Side-chain replacements in a nanobody against a Bdellovibrionales acylphosphatase

The target acylphosphatase had this sequence: MSLVLRHYLISGRVQGVGYRAFSQEQAESLGLKGWVRNLNSGEVEILAEGSPFALQEFEKALKEGPASSQVDGLKFVDLSDPMELSGFEVIENGEEPWRKDSFV

The starting nanobody had this sequence: EVQLVESGGGLVQPGGSLRLSCVGSGRTLSSYVTGWYRQAPGQEPEFLARITSSGRTFYADSVKGRFTISRDLAKSTVYLQMDYLKPEDTAVYYCNAFAAYEDDPAWGQGTQVTVSS

In silico complex, binder last:
């Protein structure tokens, strides 16, 4: 059993174009858990947990994006230790990128 | 582990229809996300459709409106109904299945679909 927890930052014309709803739909179709939000920087931020195959398929969809978007970059890091996540939610906007230690 | 076998491919004229079947064995499909992909020679596999463990369906834009995924859990079978077929739909069609708790997806061996007059 190999769940991966992955944190994404997506740049480009990705806010105000349906990217969060698109991301939620794609993640749900792949069984991924986590969340998506806009950041004040103009980026979209995603935390996703699932199998390596599901994350690979998710990344293909994220790079394409919905029809009105333009994805200029997608960066990610893998995080240690799975989280207790349920569902895949669109959450409130953030000022700065999420960090795991921000829950301390 | 689940093992998958596709069937139903063949030669069909443009505008025609085919129904592909993917029969699973070893485990029930109720806890799997199952889907269909296709691959033409020299190309990467293309996602077509998937059905989640809860029964929701998702489609690639290239086939939306022409292809329909469905399943019969009692028969451990996933179907792809393909309508209005075009020559560009010619490919080997694969089903797969995966679950969040398994490292690798299961893949079938493929069934050839050829759309030609």
């Amino acid at each position: 059993m190999s769940l991966v927890l992955r944190h994404y930052l997506i740049s480009g014309r990705v806010q105000g174009v349906g990217y969060r709803a698109f991301s939620q739909e794609q993640a749900e179709s792949l069984g991924l858990k986590g969340w998506v939000r806009n950041l004040n920087s103009g980026e979209v931020e995603i935390l996703a947990e699932g199998s390596p195959f599901a994350l690979q398929e998710f990344e293909k969809a994220l790079k394409e994006g919905p029809a009105s978007s333009q994805v200029d970059g997608l960066k990610f890091v893998d995080l240690s230790d799975p989280m207790e996540l349920s569902g895949f939610e669109v959450i409130e906007n953030g000022e700065e990128p999420w960090r795991k230690d921000s829950f301390v | 582990e689940v093992q998958l076998v596709e069937s139903g491919g063949g030669l069909v004229q443009p505008g025609g229809s085919l129904r592909l079947s993917c029969v699973g064995s070893g485990r029930t499909l109720s806890s799997y996300v199952t889907g269909w992909y296709r691959q033409a020679p020299g190309q990467e596999p293309e996602f077509l459709a998937r059905i989640t463990s809860s029964g929701r369906t998702f489609y690639a834009d290239s086939v939306k409106g022409r292809f329909t995924i469905s399943r019969d859990l009692a028969k451990s079978t996933v179907y792809l109904q393909m309508d209005y077929l075009k020559p560009e739909d010619t490919a080997v069609y694969y089903c797969n299945a995966f679950a969040a708790y398994e490292d690798d997806p299961a893949w079938g061996q493929g069934t050839q679909v050829t759309v030609s007059s």

The site comprised the target's helical residues Glu25, Glu28, Ser29, Leu30, Phe53, Ala54 and Glu57, strand residue Gly50, and loop residues Ser2, Leu3, Gly31, Lys33 and Ser51. Numbering runs sequentially along each chain, without an antibody scheme. All structures and binding effects here are model predictions, not experimental findings. Each step altered the best design so far, called the parent.

Carrying R50I in CDR2, the modelled complex appeared less stable than the parent's. The binder's Arg50 had hydrogen-bonded to target Ser29 and lain against Ser29 and Leu30. Isoleucine is shorter and cannot make that bond, which may explain the decline, although the variant had no reliable pose.

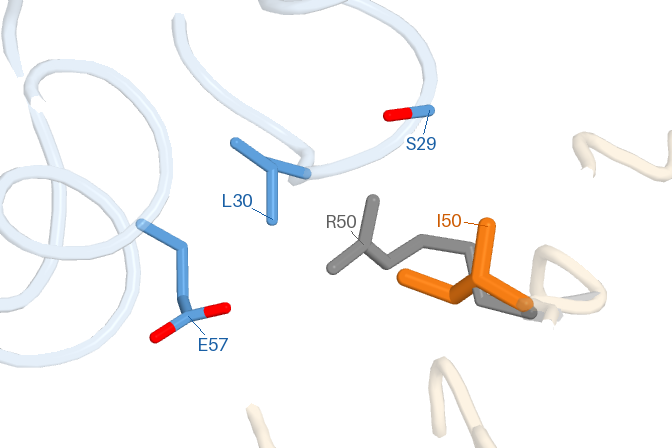
R50I is overlaid on the parent's pose near target Ser29, Leu30 and Glu57, with the old side chain gray, the new one orange and target residues blue. In every panel, a dashed line is a polar contact in that particular model; a bond that most other predictions lack is treated as absent in the text.

Once F58Y was introduced in CDR2, the predicted interaction remained about the same. Tyrosine rested on target Glu25 and Ser29 as phenylalanine had, and its hydroxyl apparently added little. The parent was retained.

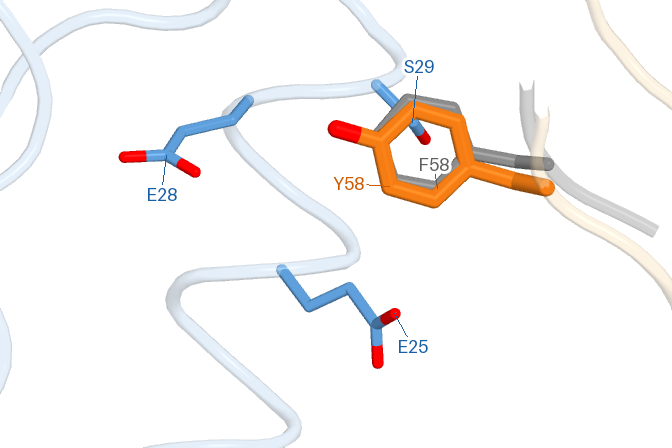
F58Y is shown with target Glu25, Glu28 and Ser29.

The binder carrying V33I in CDR1 was predicted to outperform the parent. Valine had only grazed target Ser29, whereas isoleucine reached Leu30. The extra carbon probably helped cover that hydrophobic side chain, and this variant became the parent.

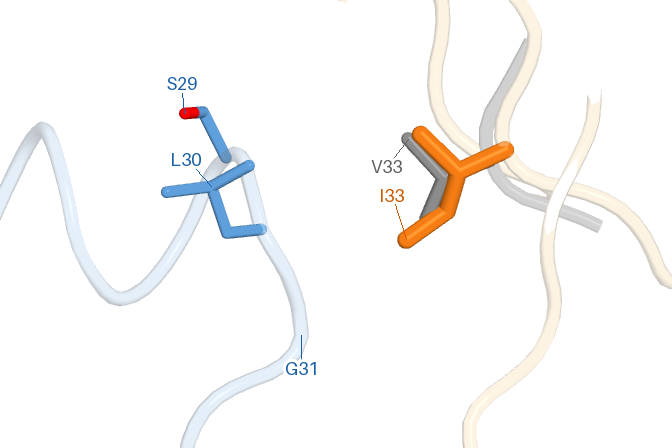
V33I is shown with target Ser29, Leu30 and Gly31.

In CDR3, F98L greatly weakened predicted binding. The binder's Phe98 had contacted both Leu30 and Phe53 of the target, and the variant could not be placed with confidence. Leucine is also hydrophobic, so the ring's size and flat shape seemed to matter.

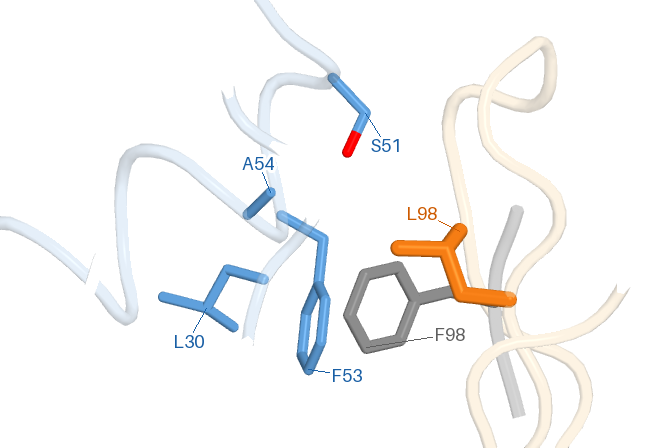
F98L is shown with target Leu30, Ser51, Phe53 and Ala54.

For the R50M variant, computed binding was far weaker than the parent's, and no dependable pose emerged. In this parent, the binder's Arg50 also formed a salt bridge with target Glu57. Methionine offers much of arginine's reach without its charge or hydrogen-bond donors, suggesting that the polar tip was important.

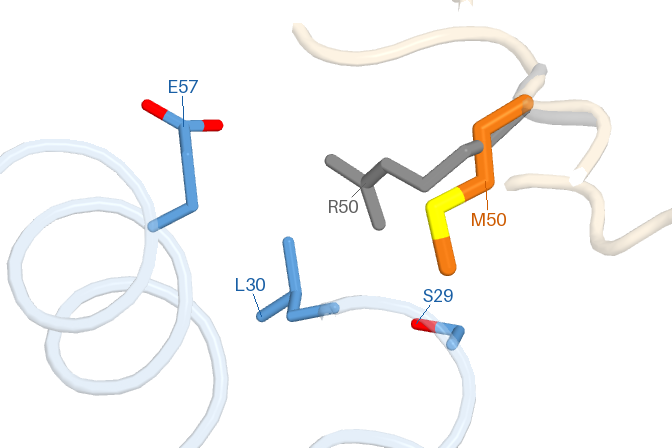
R50M is overlaid on the parent's pose near target Ser29, Leu30 and Glu57.

Engagement of the target by the F98Q variant waned sharply in the prediction, leaving its position uncertain. A polar amide was presumably a poor substitute for the ring that had lain against target Leu30 and Phe53.

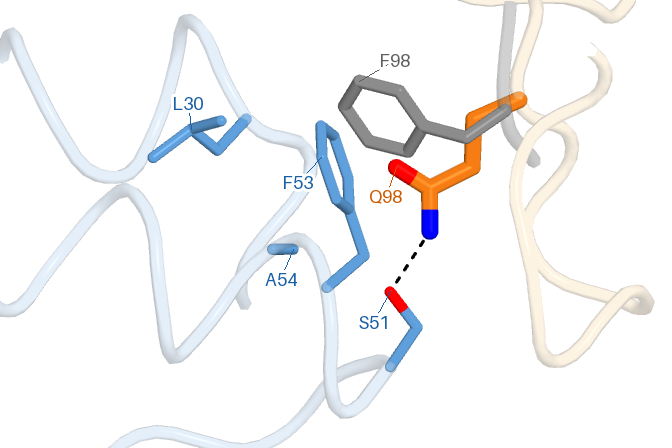
F98Q is shown with target Leu30, Ser51, Phe53 and Ala54.

Carrying R50G, F98L and D103G together, the modelled complex appeared much less stable and had no trustworthy pose. These replacements removed the binder's arginine, its central ring, and the CDR3 aspartate that had hydrogen-bonded to the side chain and backbone of target Ser2. F98L had been damaging alone, so the cost of either glycine remained unknown.

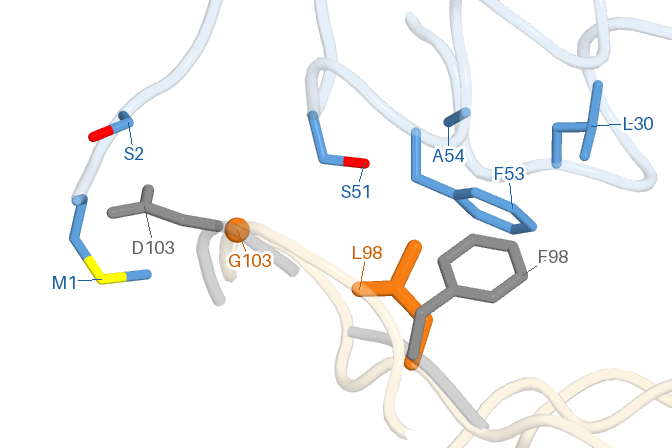
F98L and D103G are overlaid on the parent's pose near target Ser2, Leu30, Phe53 and Ala54.

Once P105V was introduced in CDR3, the predicted interaction strengthened. Valine touched target Phe53 as proline had, but contacts elsewhere shifted. The binder's Asn96 now met Phe53, and the backbone of its Ala99 hydrogen-bonded to target Ser51. Meanwhile, binder Arg50 lost its salt bridge to Glu57, and binder Asp103 lost its hydrogen bonding to Ser2. Removing proline's backbone constraint may have let the loop settle more favorably. This variant became the parent.

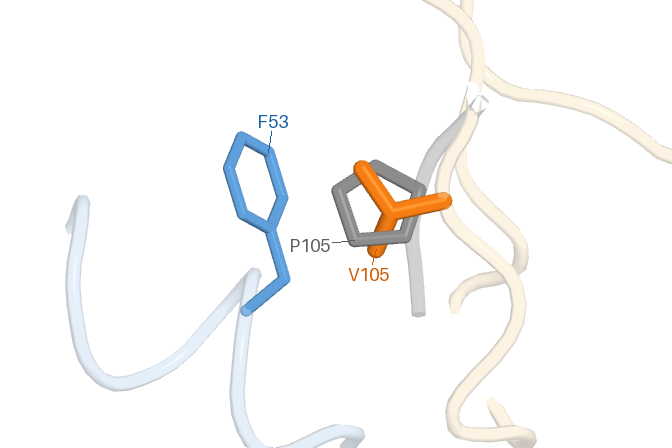
P105V is shown with target Phe53.

The binder carrying F98I, A100V and the reversion V105P was predicted to underperform the parent by a wide margin, with no credible pose. In the parent, binder Phe98 touched target Leu30, Phe53 and Ala54, while binder Ala100 sat against Gly31 and shared a backbone hydrogen bond with Ser51. Losing the ring, crowding Gly31 and restoring proline could each have contributed.

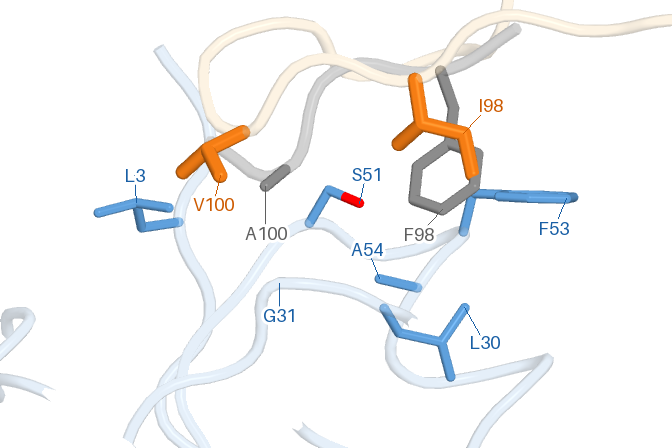
F98I and A100V are shown with target Leu30, Gly31, Ser51, Phe53 and Ala54.

In CDR2, F58I greatly weakened predicted binding and left the pose unresolved. The binder's Phe58 had spanned target Glu25, Glu28 and Ser29. A compact, branched side chain probably could not cover this stretch of helix as a flat ring did.

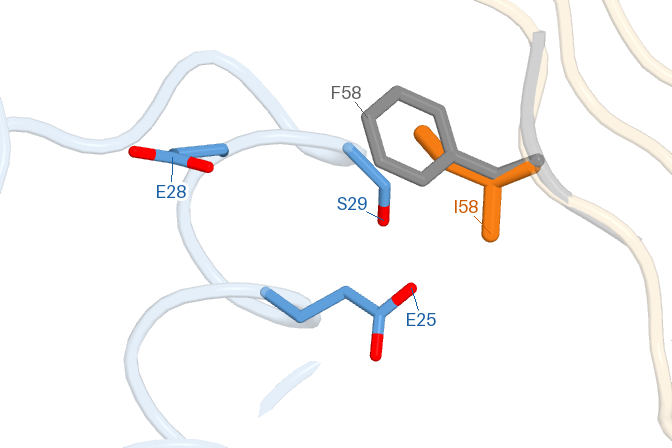
F58I is overlaid on the parent's pose near target Glu25, Glu28 and Ser29.

When F98L was assessed in the current parent, its computed binding was far weaker, again without a reliable pose. The rearranged CDR3 contacts apparently did not make up for losing the ring against target Leu30, Phe53 and Ala54.

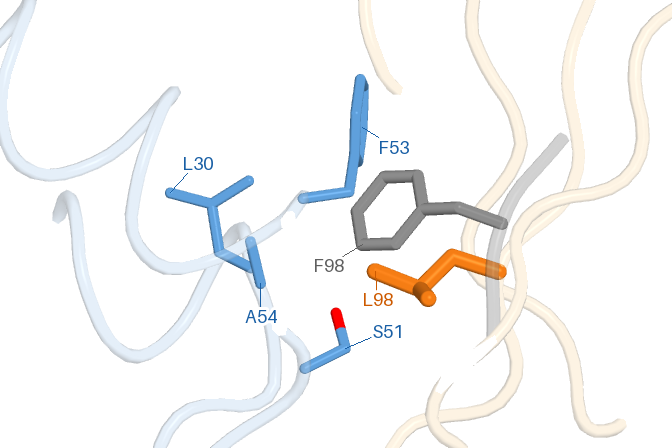
F98L is shown in the newer background with target Leu30, Ser51, Phe53 and Ala54.

With T52I in CDR2 and A99S and E102A in CDR3, predicted engagement of the target intensified. Binder residue 52 still lay against target Ser29, residue 99 kept its backbone hydrogen bond to Ser51, and residue 102 still only brushed Ser2 and Ser51. These unchanged contacts did not explain the gain, and no single replacement could be credited. All three passed into the new parent.

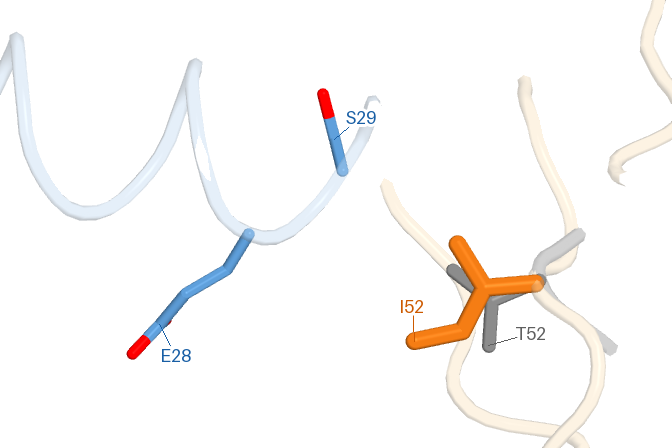
T52I is shown with target Glu28 and Ser29.

Carrying I52Y, F98I and A100I, the modelled complex appeared far less stable than the parent's and could not be positioned reliably. Bulkier side chains replaced those facing target Ser29 and Gly31, and the binder again lost its Phe98 ring. That loss might have sufficed, so the step said little about the other positions.

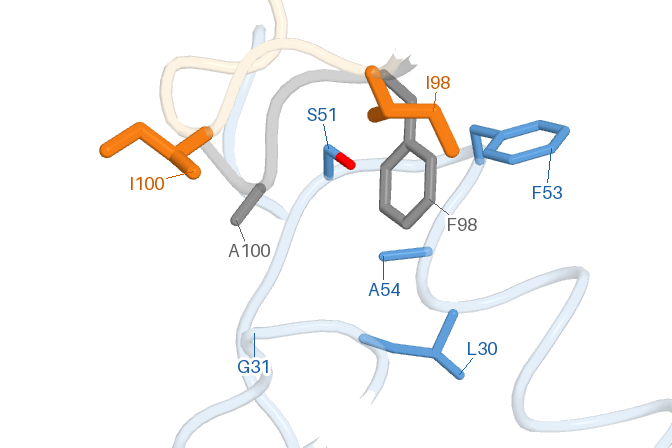
A100I and F98I are overlaid on the parent's pose near target Leu30, Gly31, Ser51 and Phe53.

Once F58L was introduced, the predicted interaction weakened. Leucine kept contact with target Glu25 and Ser29 but no longer reached Glu28. The binder's Arg50 regained its salt bridge to target Glu57, while its Asn96 left Phe53. Leucine thus seemed a partial substitute for the ring, and the recovered bridge did not offset the losses.

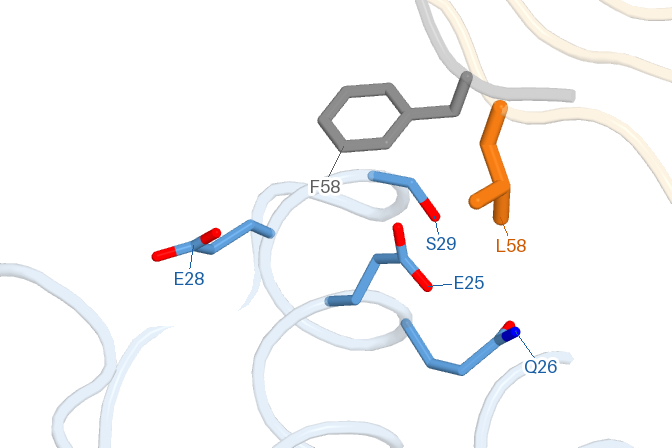
F58L is shown with target Glu25, Gln26, Glu28 and Ser29.

The binder carrying R50V was predicted to fall far short of the parent and yielded no convincing pose. Here the binder's Arg50 had no salt bridge, so its hydrogen bond to target Ser29 and its packing against Ser29 and Leu30 were the likelier losses.

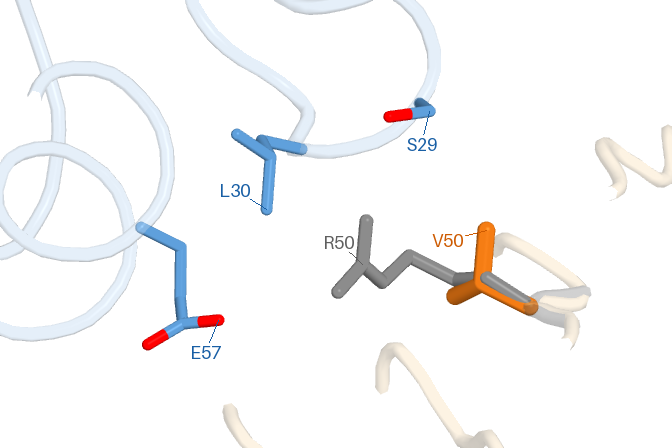
R50V is overlaid on the parent's pose near target Ser29, Leu30 and Glu57.

Across CDR2 and CDR3, I52M, F58P and A102G together greatly weakened predicted binding. The binder's Met52 reached target Leu30 as well as Ser29, but Pro58 touched only Ser29, and Gly102 stayed peripheral. Binder Ile33 lost Leu30, Arg56 lost its salt bridge to target Glu28, and Arg50 traded packing on Ser29 for a hydrogen bond to its backbone. Removal of the ring at 58 was a plausible cause, though this step did not isolate it.

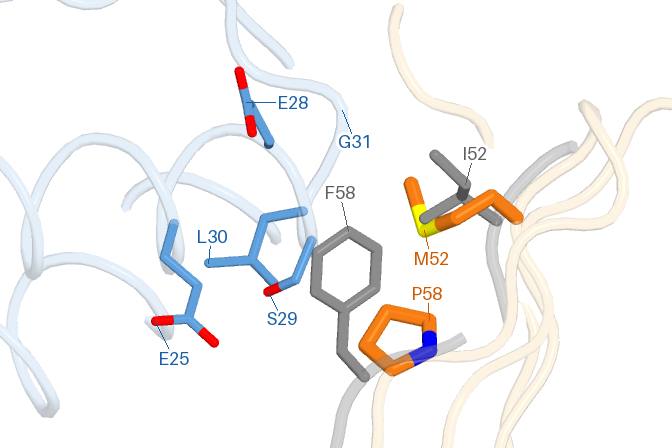
I52M and F58P are shown with target Glu25, Glu28, Ser29 and Leu30.

For the F98W variant, computed binding was far weaker than the parent's. Tryptophan still met target Leu30 and Phe53 but lost Ala54. The binder's Ile33 also lost Leu30, its Phe58 lost Glu28, and its Asn96 lost Phe53. The larger ring may have pushed its neighbors away, suggesting that the position needed a close fit as well as aromatic character.

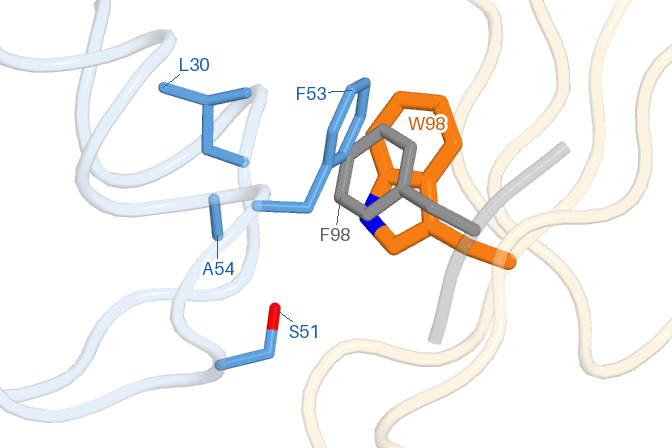
F98W is shown with target Leu30, Ser51, Phe53 and Ala54.

The best design carried V33I, T52I, A99S, E102A and P105V. It was predicted to bind far better than the starting nanobody, with a confidently modelled interface.

Its sequence was: EVQLVESGGGLVQPGGSLRLSCVGSGRTLSSYITGWYRQAPGQEPEFLARIISSGRTFYADSVKGRFTISRDLAKSTVYLQMDYLKPEDTAVYYCNAFSAYADDVAWGQGTQVTVSS

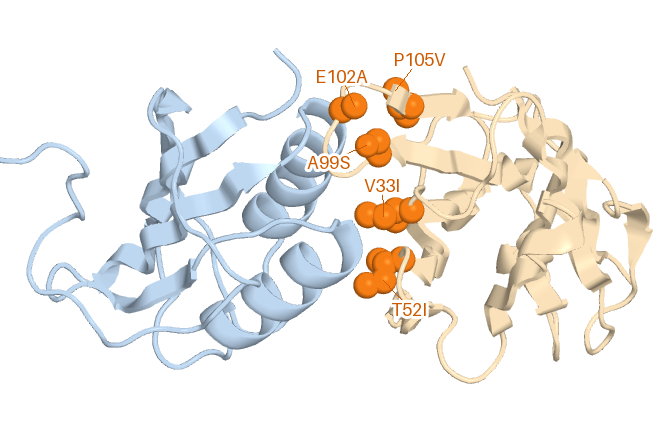
The whole final complex is shown with the target pale blue, the binder pale orange and the side chains that differ from the start as orange spheres.

The predictions favored a binder that covered the target's hydrophobic Leu30 and Phe53. Phenylalanine at binder position 98 spanned both, and smaller, polar and larger substitutes all fared much worse. Isoleucine at 33 added contact with Leu30, while valine at 105, preferred over proline, joined binder Asn96 and framework Trp107 around Phe53.

Along the target's Glu25 to Ser29 stretch, the predictions favored arginine at binder position 50 and an aromatic ring at 58, where phenylalanine and tyrosine performed alike. Aliphatic replacements at either position were unfavorable. Isoleucine at 52 was supported only as part of a combination.

The best model also paired binder Tyr37 with target Glu57, Arg56 with Glu28, and Tyr101 with Leu3, though these positions were never varied. Backbone hydrogen bonds from binder Ser99 and Ala100 held CDR3 against target Ser51. Keeping residue 100 small beside target Gly31 was the cautious choice, since larger side chains were tried there only alongside the loss of the binder's Phe98.